User: I'd like to learn what improves a nanobody against this target, a PadR family transcriptional regulator from Eubacteriales; the sequence may be only one domain of it.
Target sequence: MGNKSYFFSGITDILILAILCKHDSYVYEIVKFIKENSNGCLSISQNTVYAVTYKLVNEGKISEYSKLVGKKRTRIYYHIEDDGKKYYKNLLDSFQDAYNGVESILKVLKKRDVNESTCL
Starting nanobody sequence: QVQLVESGGGPVEAGGSLRLSCAASGRTDSIYTMAWFRQAPGKEREFLSVLYLKIGRASIADSVKGRFTMSRDPAKITVYLQMNGLKPEDTAVYYCAAREYDPERKRSGRSGGIDWGQGTQVTVSS
Where does the nanobody sit, and how far can the answers be trusted?

Reply: It sits on target helical residues running from Asn47 to Asn58, on strand residues Ser63 to Ser66 and Thr74 to His79, and near loop residues Asp24 and Glu81. All structures and outcomes here are computed, not measured, so read every effect on binding as a prediction. Numbering is sequential along each chain, not an antibody scheme.

In the starting model, binder Ala35, Phe37, Phe47 and Val50 lie against target Tyr54. Binder Tyr32 and Tyr52 meet the strands around Glu64, with Ile55 and Arg57 beside them at Thr74 and Ile76. From CDR3, Arg99 reaches the helix, Arg105 pairs with Glu81, Arg107 covers Ser63 to Tyr65 and His79, and Ser108 bonds to Glu64 backbone to backbone.

User: Round 1 is threonine 33 to serine, in CDR1. What happens?

Reply: This replacement is predicted to weaken binding, so the parent sequence stays as it was. Thr33 rests on target Tyr54; with serine, the model finds no reliable placement, so no new contacts can be read. Serine lacks threonine's methyl group, which may cost some packing, though that is a small change to carry the whole result.

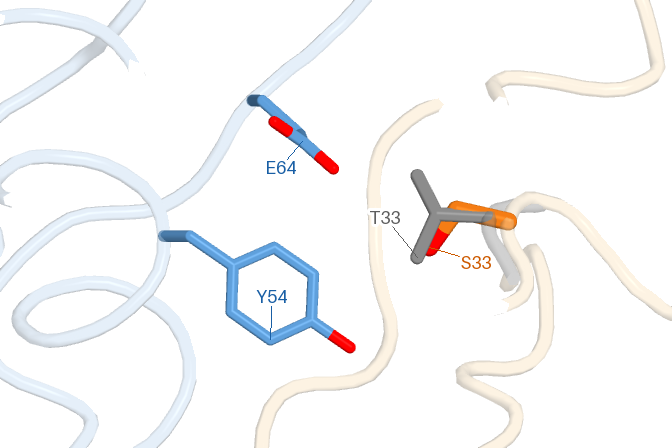
Threonine 33 to serine near target Tyr54 and Glu64, with the old side chain gray, the new one orange and the target blue. Dashes in these pictures mark polar contacts in a single prediction; the text goes by what most predictions agree on, which may be fewer bonds.

User: Round 2 combines tyrosine 52 to valine in CDR2 with serine 111 to threonine and glycine 112 to valine in CDR3. What do they do together?

Reply: Together they are predicted to weaken binding by a large margin, and the parent sequence is kept. Tyr52 packs against target Tyr50, Glu64 and Ile76 and hydrogen-bonds to Glu64 and Tyr78. Valine has neither the ring nor the hydroxyl, a likely part of the loss. Ser111 only grazes Gly60 and Gly112 has no steady contact, but nothing here separates the three.

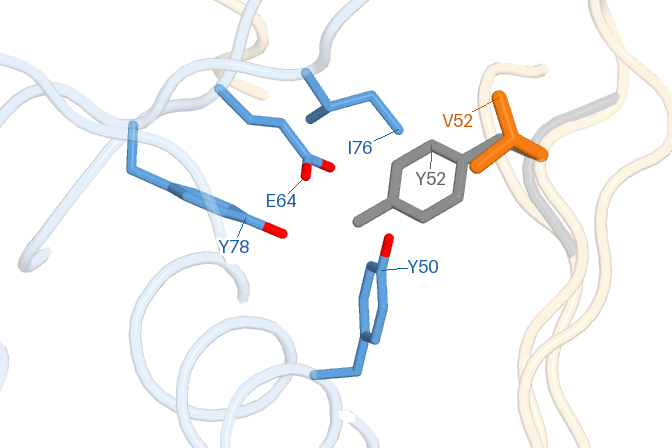
Tyrosine 52 to valine, laid onto the earlier design's pose, near target Tyr50, Glu64, Ile76 and Tyr78.

User: Round 3 is lysine 106 to arginine, in CDR3. Both are positively charged, so does it matter?

Reply: Yes: a large weakening of binding is predicted, and the parent sequence stands. Lys106 makes only a faint contact with target Tyr65, and the arginine version has no dependable pose to inspect. With charge unchanged, arginine's greater bulk may be the trouble, but the contacts don't show it.

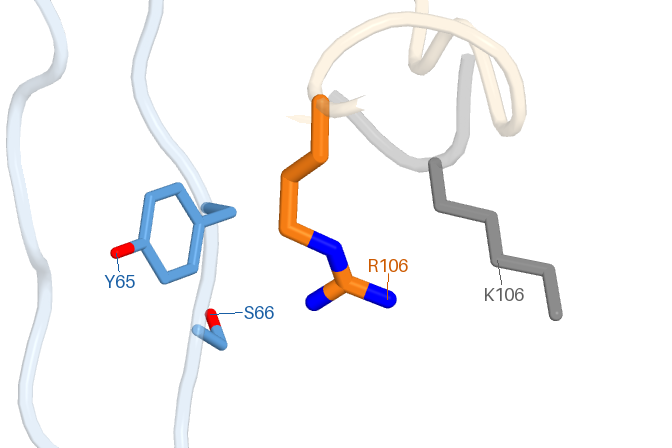
Lysine 106 to arginine, laid onto the earlier design's pose, near target Tyr65 and Ser66.

User: Round 4 changes arginine 57 to glutamate in CDR2, and arginine 99 to lysine and arginine 105 to phenylalanine in CDR3. How does that fare?

Reply: Binding is predicted to weaken greatly, so none of these is carried forward. Arg57 hydrogen-bonds to the backbone of target Thr74, Arg99 does the same at Tyr54 while packing along the helix, and Arg105 forms a salt bridge with Glu81. Phenylalanine has no charge to offer Glu81, which may contribute, but the trio cannot be untangled.

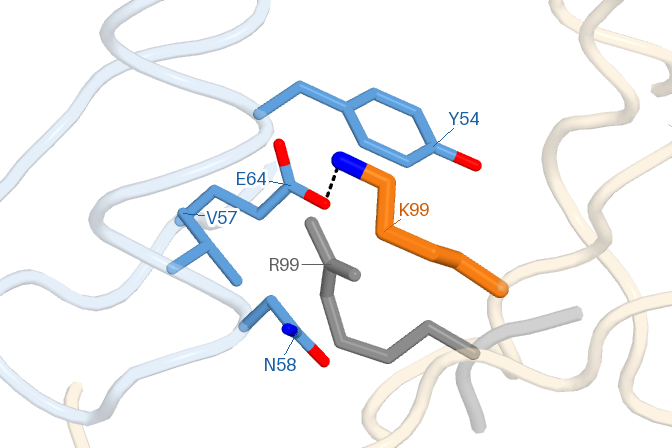
Arginine 99 to lysine near target Tyr54, Val57, Asn58 and Glu64.

User: Round 5 is valine 50 to methionine, in CDR2. What is the outcome?

Reply: This one is predicted to strengthen binding, and Met50 joins the parent sequence. Both side chains lie against target Tyr54, while Arg57 loses its packing on Ile76. Methionine's longer nonpolar chain probably covers the tyrosine ring better.

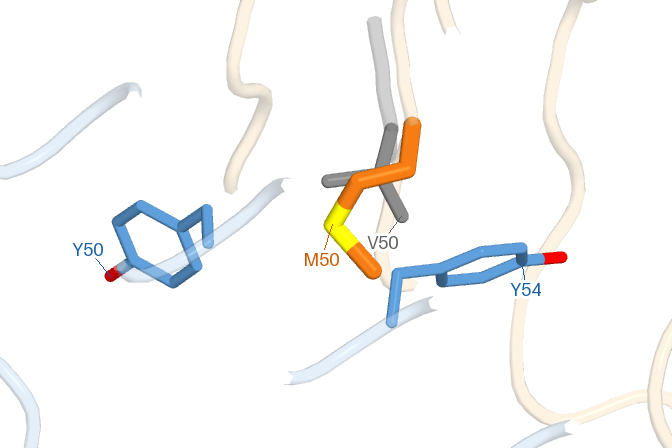
Valine 50 to methionine near target Tyr50 and Tyr54.

User: Round 6 is isoleucine 55 to threonine, in CDR2. Does the site accept it?

Reply: Not in this background: the replacement is predicted to weaken binding sharply, and the parent sequence keeps Ile55. Isoleucine packs on target Thr74 and Ile76, and no trustworthy pose emerges with threonine. A smaller, more polar side chain plausibly gives up nonpolar packing here.

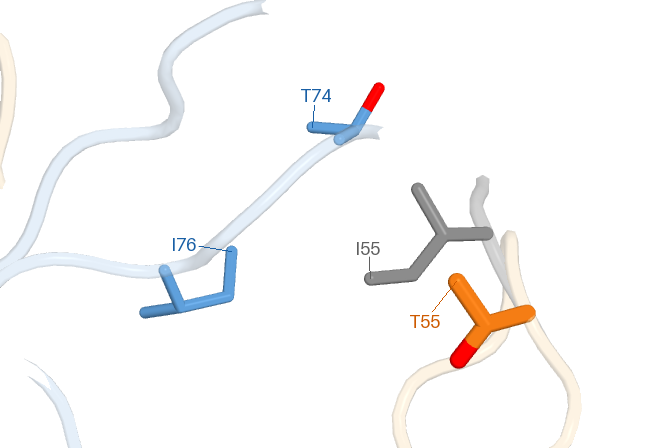
Isoleucine 55 to threonine near target Thr74 and Ile76.

User: Round 7 is lysine 54 to glutamate, in CDR2, which reverses a charge. What follows?

Reply: A large predicted weakening of binding follows, so the parent sequence retains Lys54. Lysine has no steady target contact, whereas Glu54 hydrogen-bonds to target Ser66. Meanwhile Tyr32 loses its own bond to Ser66, Arg57 its bond to Thr74's backbone, and Asp62 its bond to Asn47. The new bond seems not to repay those losses.

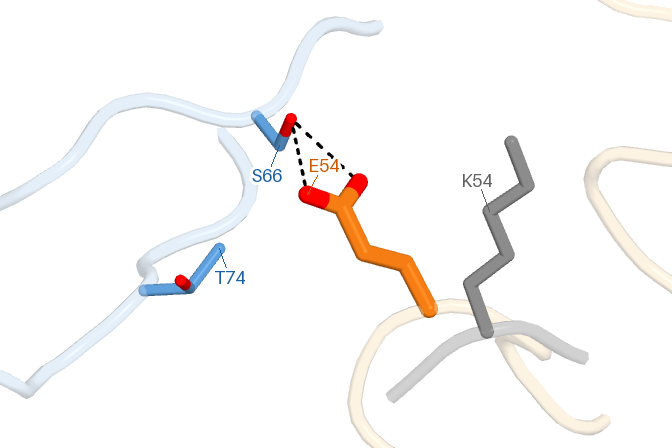
Lysine 54 to glutamate near target Ser66 and Thr74.

User: Round 8 is arginine 57 to glycine, in CDR2. What does removing that side chain do?

Reply: It is predicted to weaken binding by a wide margin, and Arg57 remains in the parent sequence. Its side chain hydrogen-bonds to the backbone of target Thr74. Glycine has no side chain to make that bond, a likely reason for the loss, although the glycine model is too uncertain to examine.

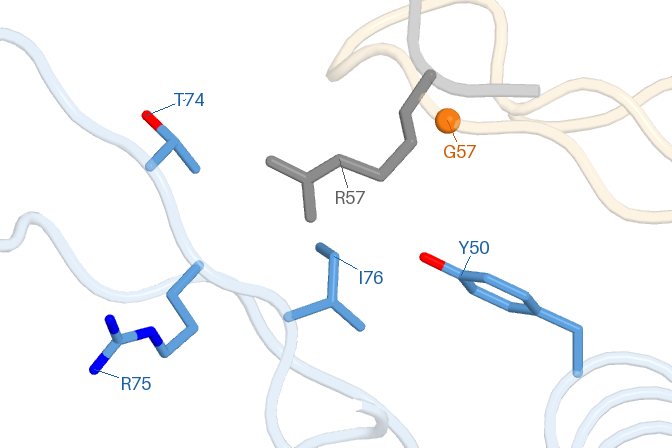
Arginine 57 to glycine near target Tyr50, Thr74, Arg75 and Ile76.

User: Round 9 brings serine 30 to glycine in CDR1, isoleucine 55 to threonine in CDR2 and glycine 109 to serine in CDR3. How does the set do?

Reply: Much weaker binding is predicted, and the parent sequence is unchanged. Ser30 has no steady contact and Gly109 only brushes Val57, Ile62 and Ser63 on the target. Ile55 packs on Thr74 and Ile76, so losing nonpolar surface there may matter again, as in round 6. The set alone cannot assign blame.

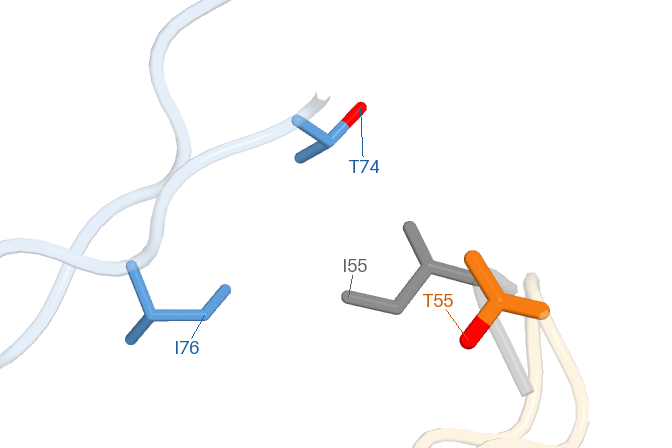
Isoleucine 55 to threonine, laid onto the earlier design's pose, near target Thr74 and Ile76.

User: Round 10 joins threonine 33 to asparagine in CDR1, methionine 50 to valine in CDR2 and serine 108 to alanine in CDR3. What is predicted?

Reply: The combination is predicted to weaken binding greatly, so it is dropped. Yet the contacts look respectable: Asn33 gains a hydrogen bond to target Glu64, Val50 still lies on Tyr54, and Ala108 keeps the backbone bond to Glu64. They don't explain the size of the loss. Returning to the shorter valine may contribute, given round 5, but that remains unproven here.

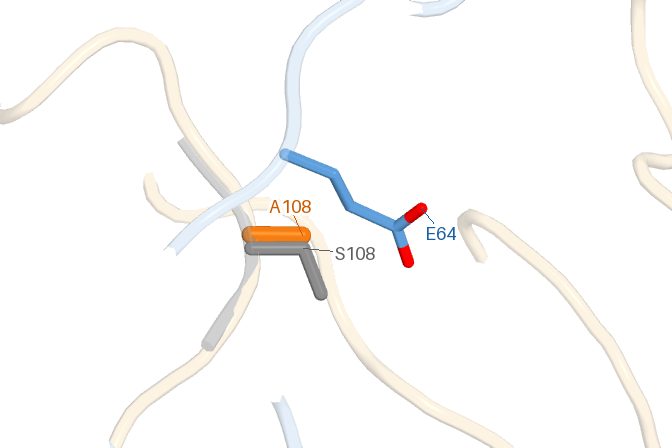
Serine 108 to alanine near target Glu64.

User: Round 11 changes tyrosine 32 to phenylalanine in CDR1, with lysine 54 to glutamate and arginine 57 to glycine in CDR2. Where does this land?

Reply: Binding is predicted to strengthen, and all three replacements enter the parent sequence. Phe32 packs on target Glu64, Tyr65, Ser66 and Ile76, while Glu54 takes up the hydrogen bond to Ser66 and packs on Thr74. Gly57 merely skims Tyr50. Ser108 and Arg110 gain contacts at Glu64 and Glu81, though Asp62 loses its bonds to Ser45, Asn47 and Thr48.

Since phenylalanine has no hydroxyl, it may leave Ser66 free for Glu54. Rounds 7 and 8 disfavor Glu54 and Gly57 individually, so the benefit appears to depend on the combination.

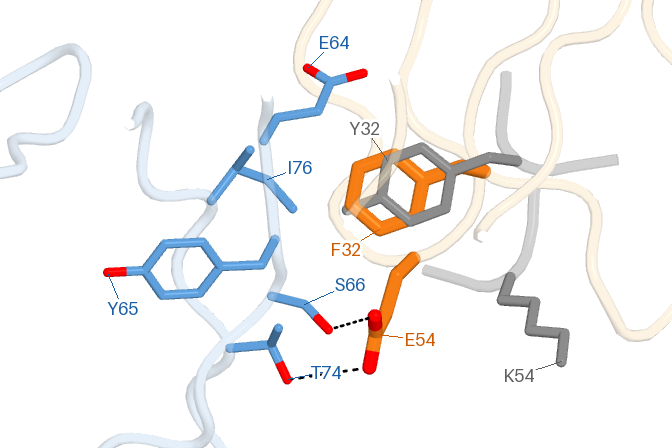
Tyrosine 32 to phenylalanine and lysine 54 to glutamate near target Glu64, Tyr65, Ser66, Thr74 and Ile76.

User: Round 12 is phenylalanine 32 to isoleucine, in CDR1. Is any nonpolar side chain enough?

Reply: Apparently not, as this is predicted to weaken binding severely; Phe32 stays in the parent sequence. Phenylalanine spreads over target Glu64, Tyr65, Ser66 and Ile76, but the isoleucine version yields no pose worth reading. Loss of the aromatic ring is the likely reason.

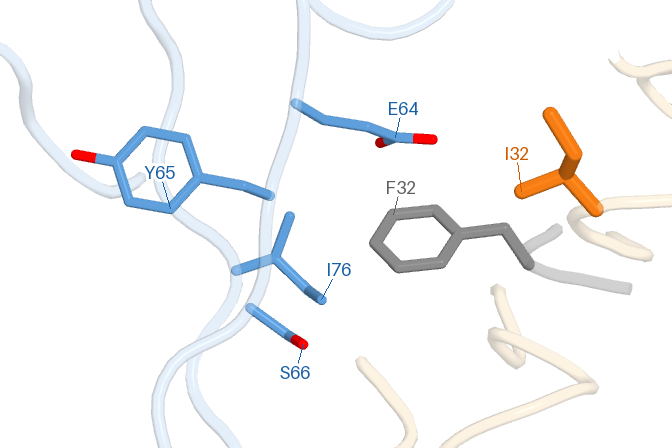
Phenylalanine 32 to isoleucine near target Glu64, Tyr65, Ser66 and Ile76.

User: Round 13 has threonine 33 to serine in CDR1, isoleucine 55 to threonine in CDR2 and isoleucine 114 to leucine in CDR3. What comes of them?

Reply: As a group they are predicted to strengthen binding, and the parent sequence takes on all three. Thr55 still packs on target Thr74 and Ile76. Ser33 lightly meets Tyr54, and Leu114 trades packing on Asn58 for light contact with Tyr54 and Asn58.

These contacts don't explain the gain or show which replacement supplies it. Ser33 and Thr55 each fare badly alone in earlier parents, so the changed surroundings may matter.

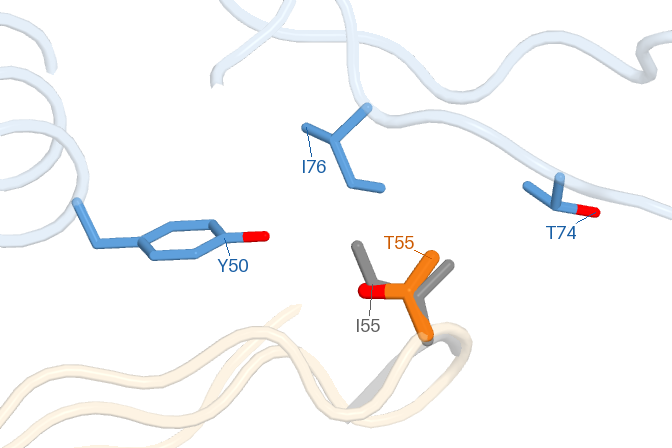
Isoleucine 55 to threonine near target Tyr50, Thr74 and Ile76.

User: Round 14 is lysine 106 to glycine, in CDR3. What changes?

Reply: Binding is predicted to stay about the same, and the parent sequence keeps Lys106. Either residue makes only slight contact with target Tyr65, though Arg99 loses its packing on Tyr54. The lysine side chain seems to contribute little.

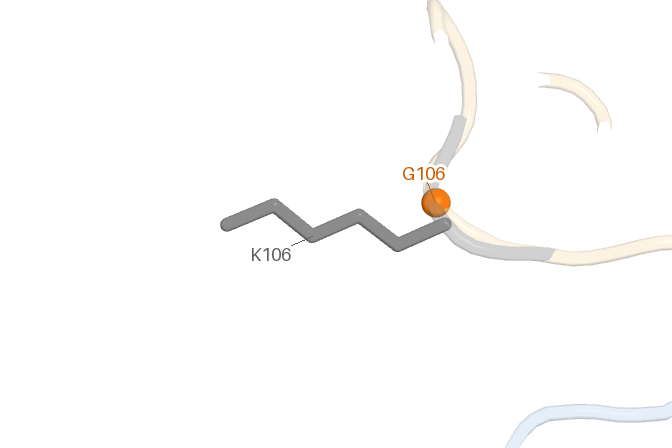
Lysine 106 to glycine, with no target residue close enough to be drawn.

User: Round 15 is aspartate 29 to phenylalanine, in CDR1. Does a large aromatic help there?

Reply: No clear change in binding is predicted, so Asp29 is retained. Neither side chain has a steady target contact, which fits the flat result: an aromatic ring has little to offer where it meets nothing.

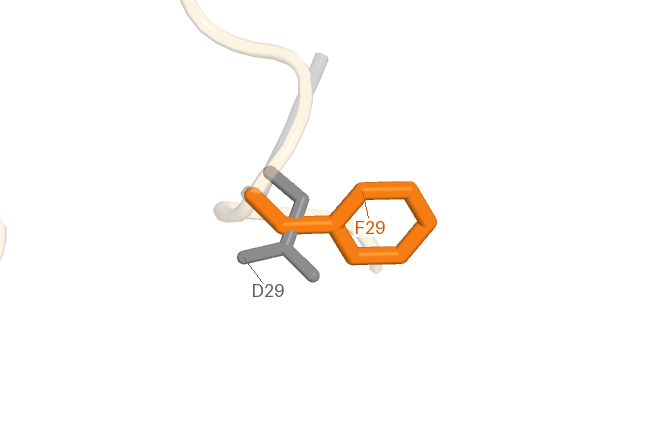
Aspartate 29 to phenylalanine, with no target residue close enough to be drawn.

User: Which sequence is the overall best?

Reply: It is the parent sequence set in round 13, carrying Phe32, Ser33, Met50, Glu54, Thr55, Gly57 and Leu114. It is predicted to bind far more strongly than the start, and its interface is modelled with confidence.
Final nanobody sequence: QVQLVESGGGPVEAGGSLRLSCAASGRTDSIFSMAWFRQAPGKEREFLSMLYLETGGASIADSVKGRFTMSRDPAKITVYLQMNGLKPEDTAVYYCAAREYDPERKRSGRSGGLDWGQGTQVTVSS

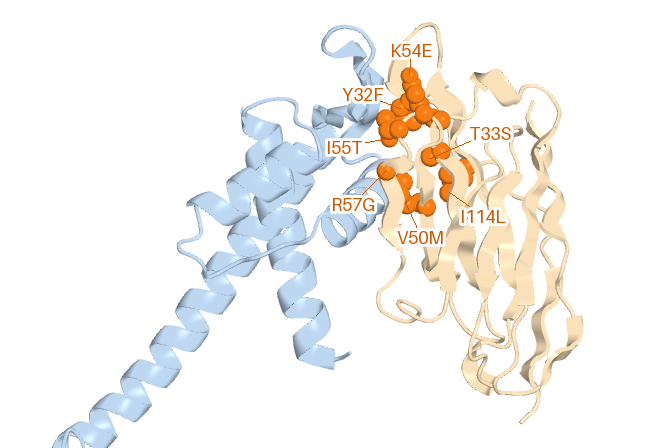
The whole final complex, with the target pale blue, the binder pale orange and the side chains that differ from the start as orange spheres.

User: So what does this target want from a binder?

Reply: The predictions favor nonpolar cover over target Tyr54, supplied by Ala35, Phe37, Phe47 and Met50. Of these, only position 50 is tested, and there methionine is favored over valine.

Against the strands, they favor aromatic side chains: phenylalanine at 32, where isoleucine fares badly, and tyrosine at 52, which also hydrogen-bonds to target Glu64 and Tyr78. The case for Tyr52 is less certain, because its only replacement comes with others.

Positions 54, 55 and 57 are best treated as a linked patch facing Thr74. Glutamate, threonine and glycine sit there in the final design, with Glu54 hydrogen-bonding to Thr74, but each is predicted to do harm when introduced alone into an earlier parent.

In CDR3, Arg99 suits the site by pairing with the acidic Glu64 and reaching Asn58, while Arg107 packs on Ser63, Tyr65 and His79. Ser108 bonds to Glu64, and Ser59 in CDR2 bonds to Asn47. Keeping these is sensible, but no replacement isolates their value.

What to avoid is swapping out the aromatic at 32, putting arginine at 106, or judging a CDR2 replacement without its neighbors. Position 29 offers little to gain, at least with phenylalanine.